# Mutations in a minibinder against a Burkholderiaceae histidine kinase

Target histidine kinase, possibly a single domain: MANLVVVDDEPLVTDFLKFLLQDLGHVVHAASNGADGLQTIQRIRPSLVVTDFMMPVSSGVDLARALSGDDDFRRIPIVLCSAAPHAIDPADRALFAAILQKPYPPYRLIELVTLHVERGGAGLRGQP

Starting 63-residue binder: SALDFIMDWFREWIPEVKDPALRERLEALFEEARERRRSDPAAALEAFRELTRILTAIWRRER

The predicted pose of the binder on its target:
Amino acid sequence: MANLVVVDDEPLVTDFLKFLLQDLGHVVHAASNGADGLQTIQRIRPSLVVTDFMMPVSSGVDLARALSGDDDFRRIPIVLCSAAPHAIDPADRALFAAILQKPYPPYRLIELVTLHVERGGAGLRGQP
Amino acid sequence: SALDFIMDWFREWIPEVKDPALRERLEALFEEARERRRSDPAAALEAFRELTRILTAIWRRER
């Protein structure tokens, strides 16, 4: 179980992402643009963010840049969903733990979420 | 549209179901929902939610 934030300006998309990921036992918080997403992430401190690229007001890249500039949030893994991943500036690609090309099968998202959530709990207590 | 994105999810996911009989059943359910999406979009959306429940359960079982 983990807290996740999903950012997409299409309410049906965020509804389906919430439905998918909550059925797997996660707590999911939705935001409709990058600015709302930033506020939500700062409040929730999620284990992982899933964001769409093309959103009005503030894009998924704008969101990732804002988080990368903040030491408190820069380590949160971000999955970017894009219809044109090859068009993303190479410098910006480093902001993301993964980039999913739309359309993608949802099991790919499930695999990425599971992978990064399982990694996020290790190492703070130092008991080998 | 948002429905188009959701339909593309199932087009990518259903072929990965390992059991051929279940895959054919899911393809039929998807096609019925797709055909209905314009005349009854609320019913189509609910069918897509049901497909998501089924596919998630299969994915957990097949892992």

The target site combines helical residues, including Leu12, Phe16, Phe19, Asp23 and Tyr107, with a loop running from Pro103 to Pro105. The binder meets it with helices 1 and 3. All structures and shifts in binding described here come from computation, not experiment. Each mutant is built on and compared with the baseline, the best design so far.

## 1. Position 6

In helix 1, binder Ile6 rests against target Leu12 and Phe16. Mutating isoleucine 6 to alanine is predicted to destabilize the complex. No reliable pose emerges, but a methyl group is probably too small to fill the space between these hydrophobic residues.

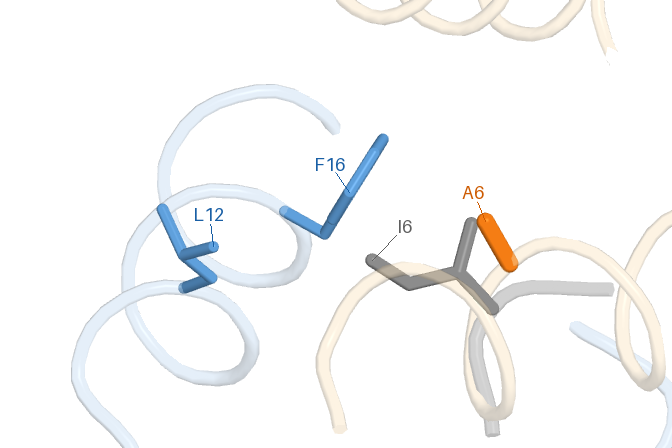
Isoleucine 6 (gray) to alanine (orange), with target Leu12 and Phe16 (blue). Throughout, dashed lines are the polar contacts of just the one model drawn; only those that persist from model to model count as bonds in the text.

## 2. Positions 5, 8, 48 and 63

This mutant changes phenylalanine 5 to tryptophan, aspartate 8 to glutamate, phenylalanine 48 to tyrosine and arginine 63 to methionine. Binder Phe5 touches target Val13, Lys102 and Tyr104, Asp8 touches target Pro103, and Phe48 meets target Phe16; Arg63 has no steady partner.

Predicted affinity falls, and the pose is uncertain. The enlarged side chains may crowd the interface, though none is tested alone.

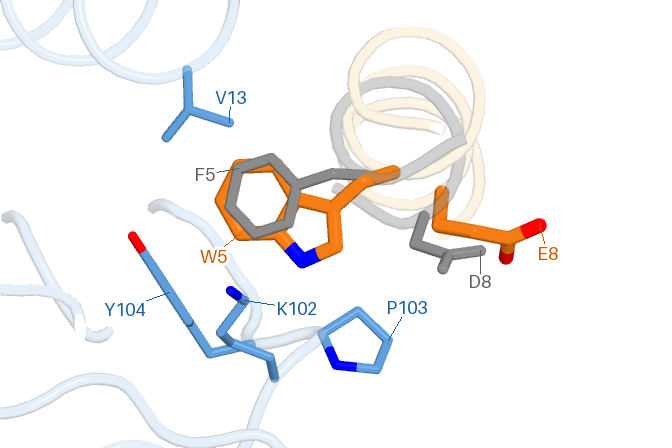
Phenylalanine 5 to tryptophan and aspartate 8 to glutamate, with target Val13, Pro103 and Tyr104.

## 3. Positions 45 and 63

Leucine 45 to phenylalanine alters a helix 3 residue lying on target Leu12 and Phe16, while arginine 63 to glutamine alters the free terminus.

The mutant scores level with the baseline and is not kept. Phe45 retains both partners, suggesting room for a ring, while binder Glu12 loses target Pro103 and Tyr104.

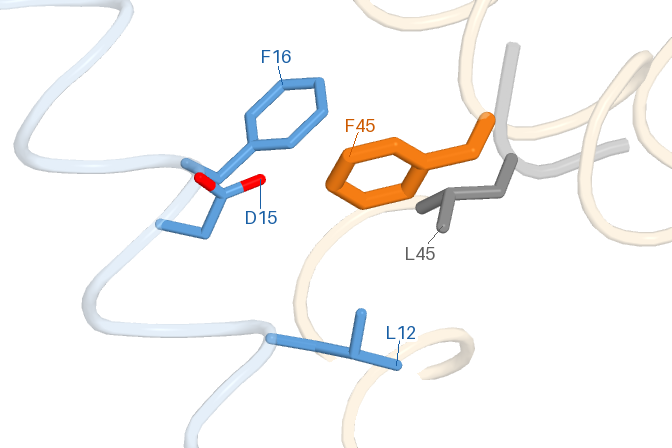
Leucine 45 to phenylalanine, with target Leu12, Asp15 and Phe16.

## 4. Positions 9, 49, 50 and 63

The mutations are tryptophan 9 to phenylalanine, arginine 49 to lysine, glutamate 50 to glutamine and arginine 63 to glutamine. Trp9 sits among target Phe16, Leu17, Leu20, Tyr104 and Pro106. Arg49 touches target Phe16 and forms a salt bridge with Asp15; the other two lack steady contacts.

The combination is predicted to stabilize the complex and becomes the baseline. Phe9 keeps every partner except Leu20, Lys49 keeps the bridge and trades Phe16 for Phe19, and Gln63 grazes target Glu111. The smaller ring may fit better between target helix and loop, but its contribution is not isolated.

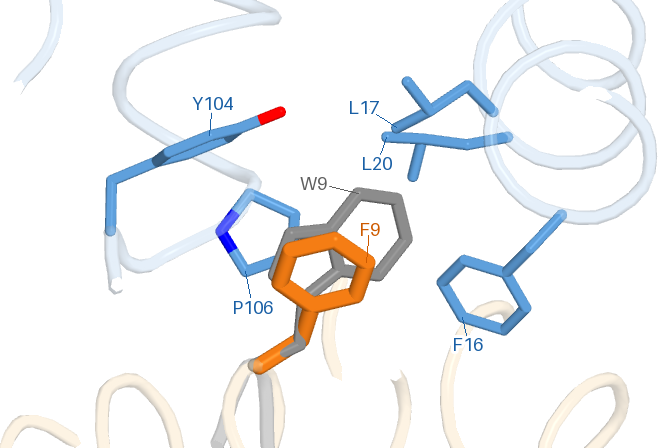
Tryptophan 9 to phenylalanine, with target Phe16, Leu17, Leu20, Tyr104 and Pro106.

## 5. Positions 8, 10, 12 and 16

Helix 1 receives aspartate 8 to alanine, phenylalanine 10 to leucine, glutamate 12 to lysine and glutamate 16 to leucine. The original residues respectively brush target Pro103, touch Phe16, lie along Pro103 to Pro105, and hydrogen-bond to Tyr107.

This mutant scores below the baseline. Ala8 and Lys12 still reach the target loop, but Leu10 misses Phe16 and Leu16 cannot hydrogen-bond to Tyr107. Either loss could contribute.

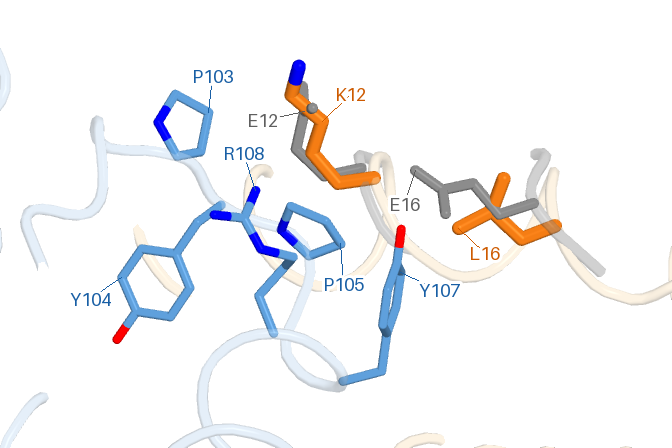
Glutamate 12 to lysine and glutamate 16 to leucine, with target Pro103 to Pro105 and Tyr107.

## 6. Position 49

Binder Lys49 pairs with target Asp15 and leans on Phe19. Reverting lysine 49 to arginine leaves predicted affinity about the same, so lysine stays. Arg49 touches Phe19 without the salt bridge, suggesting that the bridge adds little.

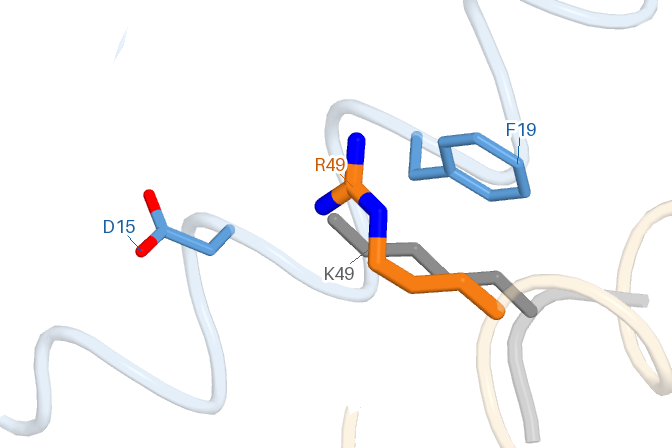
Lysine 49 to arginine, with target Asp15 and Phe19.

## 7. Positions 3, 10, 45 and 60

This mutant combines leucine 3 to asparagine, phenylalanine 10 to tyrosine, leucine 45 to lysine and arginine 60 to histidine. Leu45 and, faintly, Leu3 contact target Leu12; Phe10 meets target Phe16, and Arg60 grazes target Leu24.

Predicted affinity falls sharply, with no dependable pose. Placing polar or charged groups against a hydrophobic surface is a plausible cause.

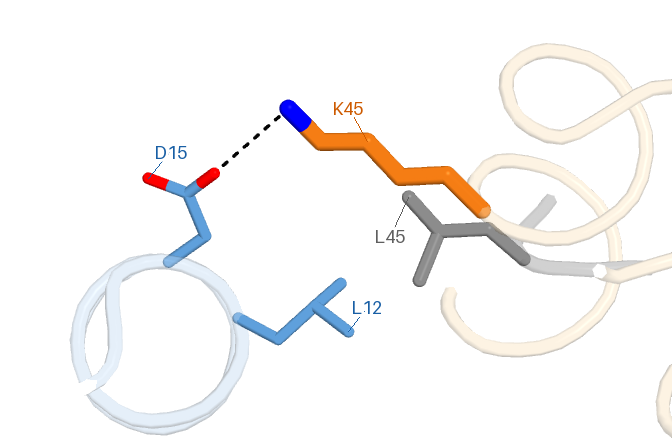
Leucine 45 to lysine, with target Leu12 and Asp15.

## 8. Position 53

On helix 3, binder Arg53 lies against target Phe19 and forms a salt bridge with Asp23. Changing arginine 53 to asparagine is predicted to destabilize the complex severely, and the binder cannot be placed with confidence. Short, neutral asparagine probably supplies neither the reach to cover the ring nor the charge to pair with the acid.

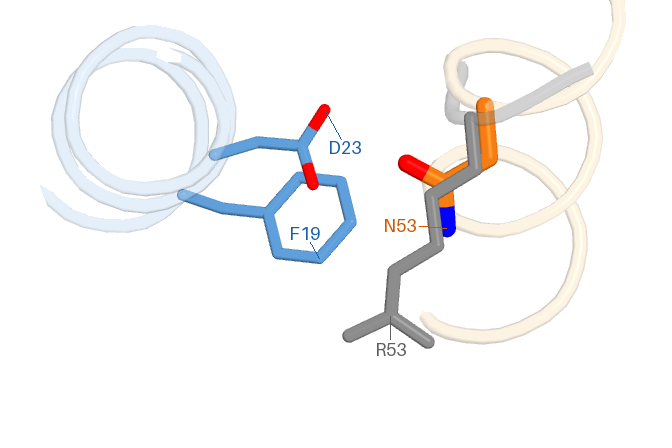
Arginine 53 to asparagine, with target Phe19 and Asp23.

## 9. Positions 6 and 13

Isoleucine 6 to alanine accompanies tryptophan 13 to phenylalanine. Ile6 contacts target Leu12 and Phe16, while Trp13 covers target Pro105, Pro106 and Tyr107.

A much weaker binder is expected, and its pose is unresolved. Both mutations remove nonpolar surface, which may loosen helix 1 at separate points.

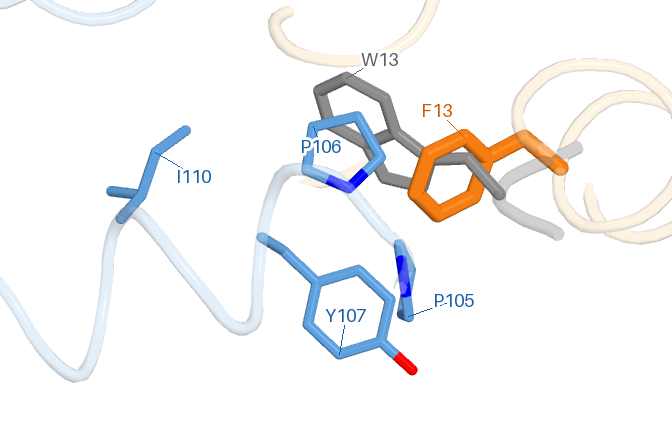
Tryptophan 13 to phenylalanine, with target Pro105, Pro106 and Tyr107.

## 10. Positions 16 and 59

The mutations are glutamate 16 to leucine and tryptophan 59 to leucine. Glu16 hydrogen-bonds to target Tyr107, and Trp59, late in helix 3, spans target Tyr107, Ile110 and Glu111.

The pair scores below the baseline. Leu16 touches Tyr107 without the hydrogen bond, and Leu59 makes no lasting contact. The hold around target Tyr107 probably suffers, especially as binder Trp13 also loses it.

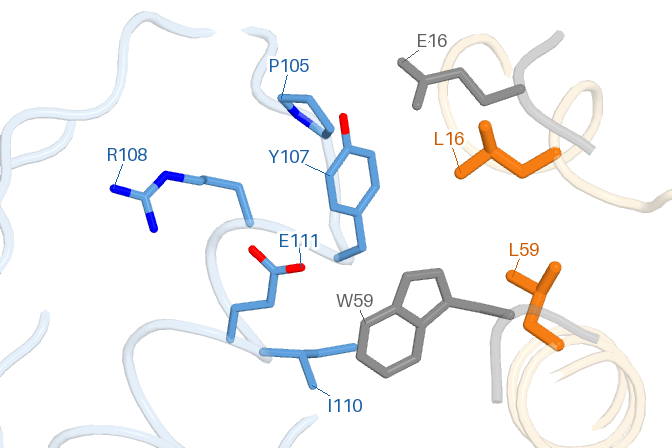
Tryptophan 59 to leucine and glutamate 16 to leucine, with target Tyr107, Ile110 and Glu111.

## 11. Positions 45 and 60

Leucine 45 to phenylalanine is paired with arginine 60 to leucine. Leu45 rests on target Leu12, and Arg60 only skims target Leu24.

Predicted affinity rises markedly, making this the baseline. Phe45 covers target Leu12, Asp15 and Phe16, Leu60 still only skims Leu24, and binder Lys49 loses its salt bridge. Broader aromatic packing may help, but Phe45 brought no gain in mutant 3, so Leu60 or the changed background may matter.

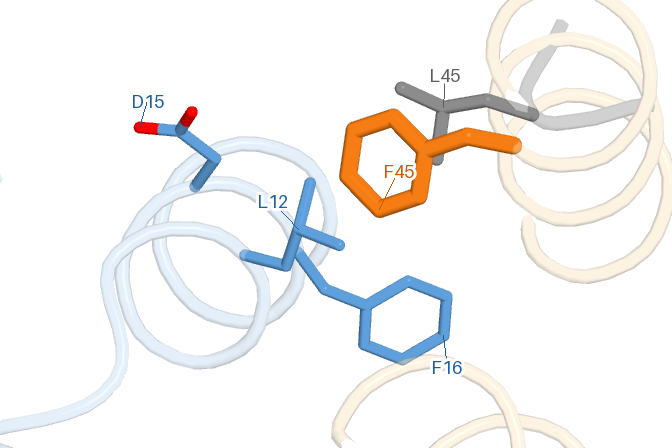
Leucine 45 to phenylalanine, with target Leu12, Asp15 and Phe16.

## 12. Position 2

At the start of helix 1, binder Ala2 contacts target Glu10 and Leu12. With alanine 2 to glycine, the mutant scores above the baseline and replaces it.

Gly2 just brushes those residues, binder Phe5 gains target Glu10, and binder Ile6 shifts from target Leu12 to Val13. Removing the methyl group may let the helix settle more favorably.

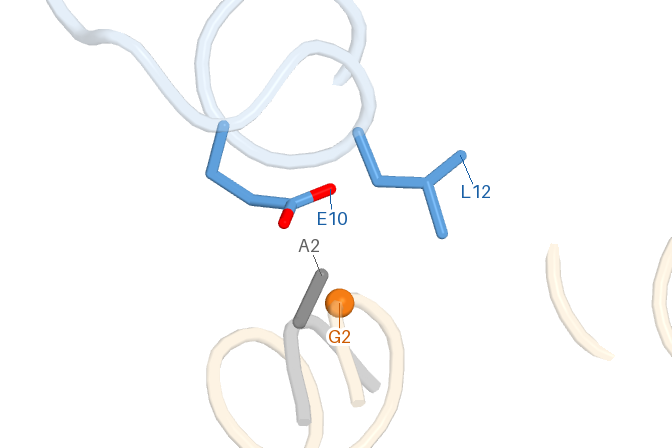
Alanine 2 to glycine, with target Glu10 and Leu12.

## 13. Positions 3, 10, 16 and 53

This mutant carries leucine 3 to valine, phenylalanine 10 to methionine, glutamate 16 to aspartate and arginine 53 to tyrosine. The originals respectively touch target Leu12, touch Phe16, hydrogen-bond to Tyr107, and engage Phe19 and Asp23.

It is expected to be a far weaker binder and yields no trustworthy pose. Losing the Arg53 salt bridge would fit mutant 8, although the other mutations may share responsibility.

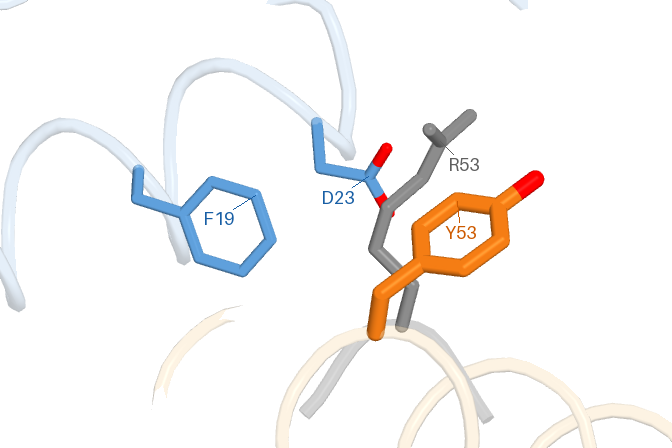
Arginine 53 to tyrosine, with target Phe19 and Asp23.

## 14. Positions 6 and 48

Isoleucine 6 to alanine now comes with phenylalanine 48 to valine. Ile6 sits against target Val13 and Phe16, and Phe48 lightly touches the latter.

Predicted affinity drops steeply. Val48 does contact target Phe16, but Ala6 hardly reaches it and binder Phe9 loses it. Poorer coverage of that ring by helix 1 is a likely cause.

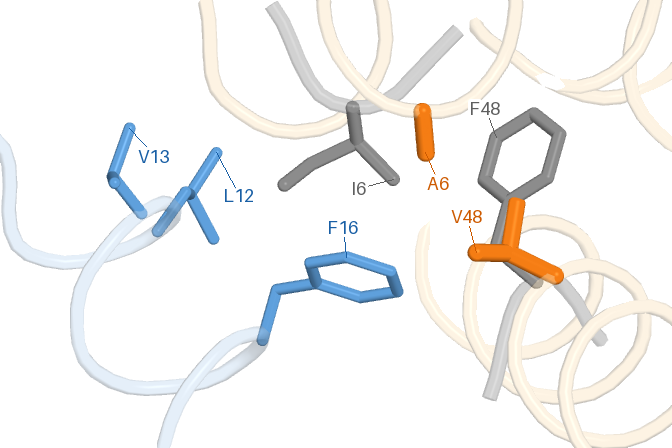
Isoleucine 6 to alanine and phenylalanine 48 to valine, with target Leu12, Val13 and Phe16.

## 15. Positions 2, 3, 6 and 52

The mutations are glycine 2 to isoleucine, leucine 3 to valine, isoleucine 6 to methionine and threonine 52 to tryptophan. Gly2 brushes target Glu10 and Leu12, Leu3 touches target Leu12, Ile6 meets target Val13 and Phe16, and Thr52 meets target Phe16 and Phe19.

The mutant scores far below the baseline. Trp52 reaches widely, from target Phe19 to Ile110, and hydrogen-bonds to Asp23. However, Val3 disengages, Ile2 moves onto target Phe16, and binder Asp8 and Glu12 leave target Pro103. The added bulk may displace the binder.

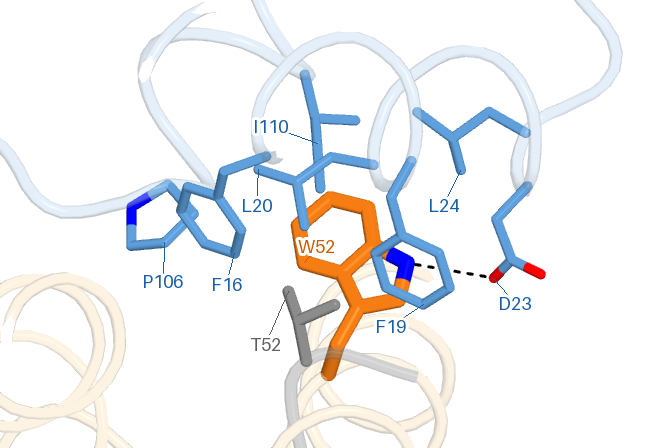
Threonine 52 to tryptophan, with target Phe19, Leu20, Asp23, Leu24, Pro106 and Ile110.

## 16. Position 8

Binder Asp8 lies against target Pro103. Changing aspartate 8 to asparagine makes essentially no difference to predicted affinity, and the baseline stands. Asn8 keeps the contact, so charge appears unimportant here.

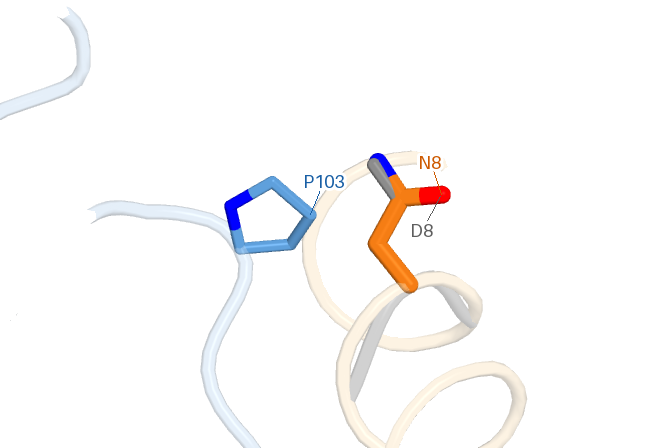
Aspartate 8 to asparagine, with target Pro103.

## 17. Positions 11 and 59

Arginine 11 to lysine joins tryptophan 59 to leucine. Arg11 has no steady partner, whereas Trp59 covers target Tyr107, Ile110 and Glu111.

The pair is predicted to destabilize the complex greatly. Lys11 stays off the interface, Leu59 retains only Tyr107, and binder Glu16 loses its hydrogen bond. Removal of the broad indole ring is the likelier cause, consistent with mutant 10, though neither mutant isolates it.

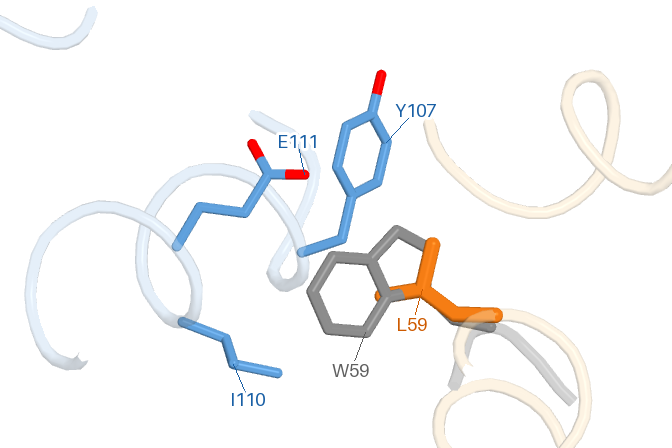
Tryptophan 59 to leucine, with target Tyr107, Ile110 and Glu111.

## Final design and target preferences

Mutant 12 is the best overall: SGLDFIMDFFREWIPEVKDPALRERLEALFEEARERRRSDPAAAFEAFKQLTRILTAIWLREQ

It carries forward Gly2, Phe9, Phe45, Lys49, Gln50, Leu60 and Gln63. Its interface is confidently modelled, and its predicted affinity is far above that of the start.

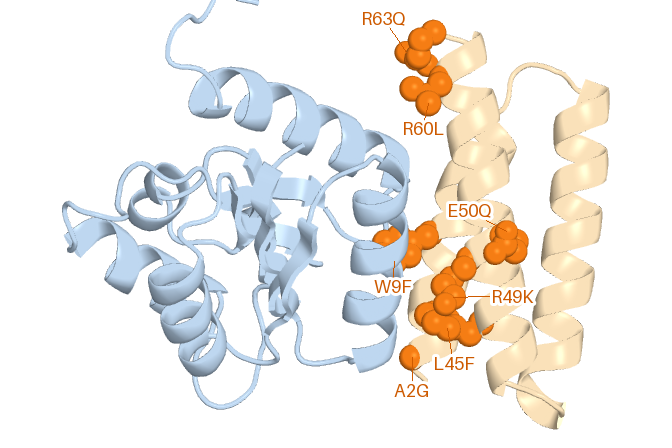
The final complex, with the target pale blue, the binder pale orange and mutated side chains as orange spheres.

The predictions favor hydrophobic coverage of target Leu12, Val13 and Phe16, supplied by binder Ile6 and phenylalanines at 5, 9, 10 and 45, with glycine preferred at 2. They favor a long, positive side chain at 53, where arginine engages target Phe19 and Asp23. Around target Tyr107, combined mutations point to tryptophans at 13 and 59 and a hydrogen-bonding glutamate at 16. Binder positions 8 and 49 tolerate conservative swaps.

The predictions disfavor alanine at 6 and replacing Arg53. Less certainly, they also argue against shrinking Trp59, putting polar groups on the hydrophobic patch, and adding bulk at 2 and 52, even when that bulk creates new contacts.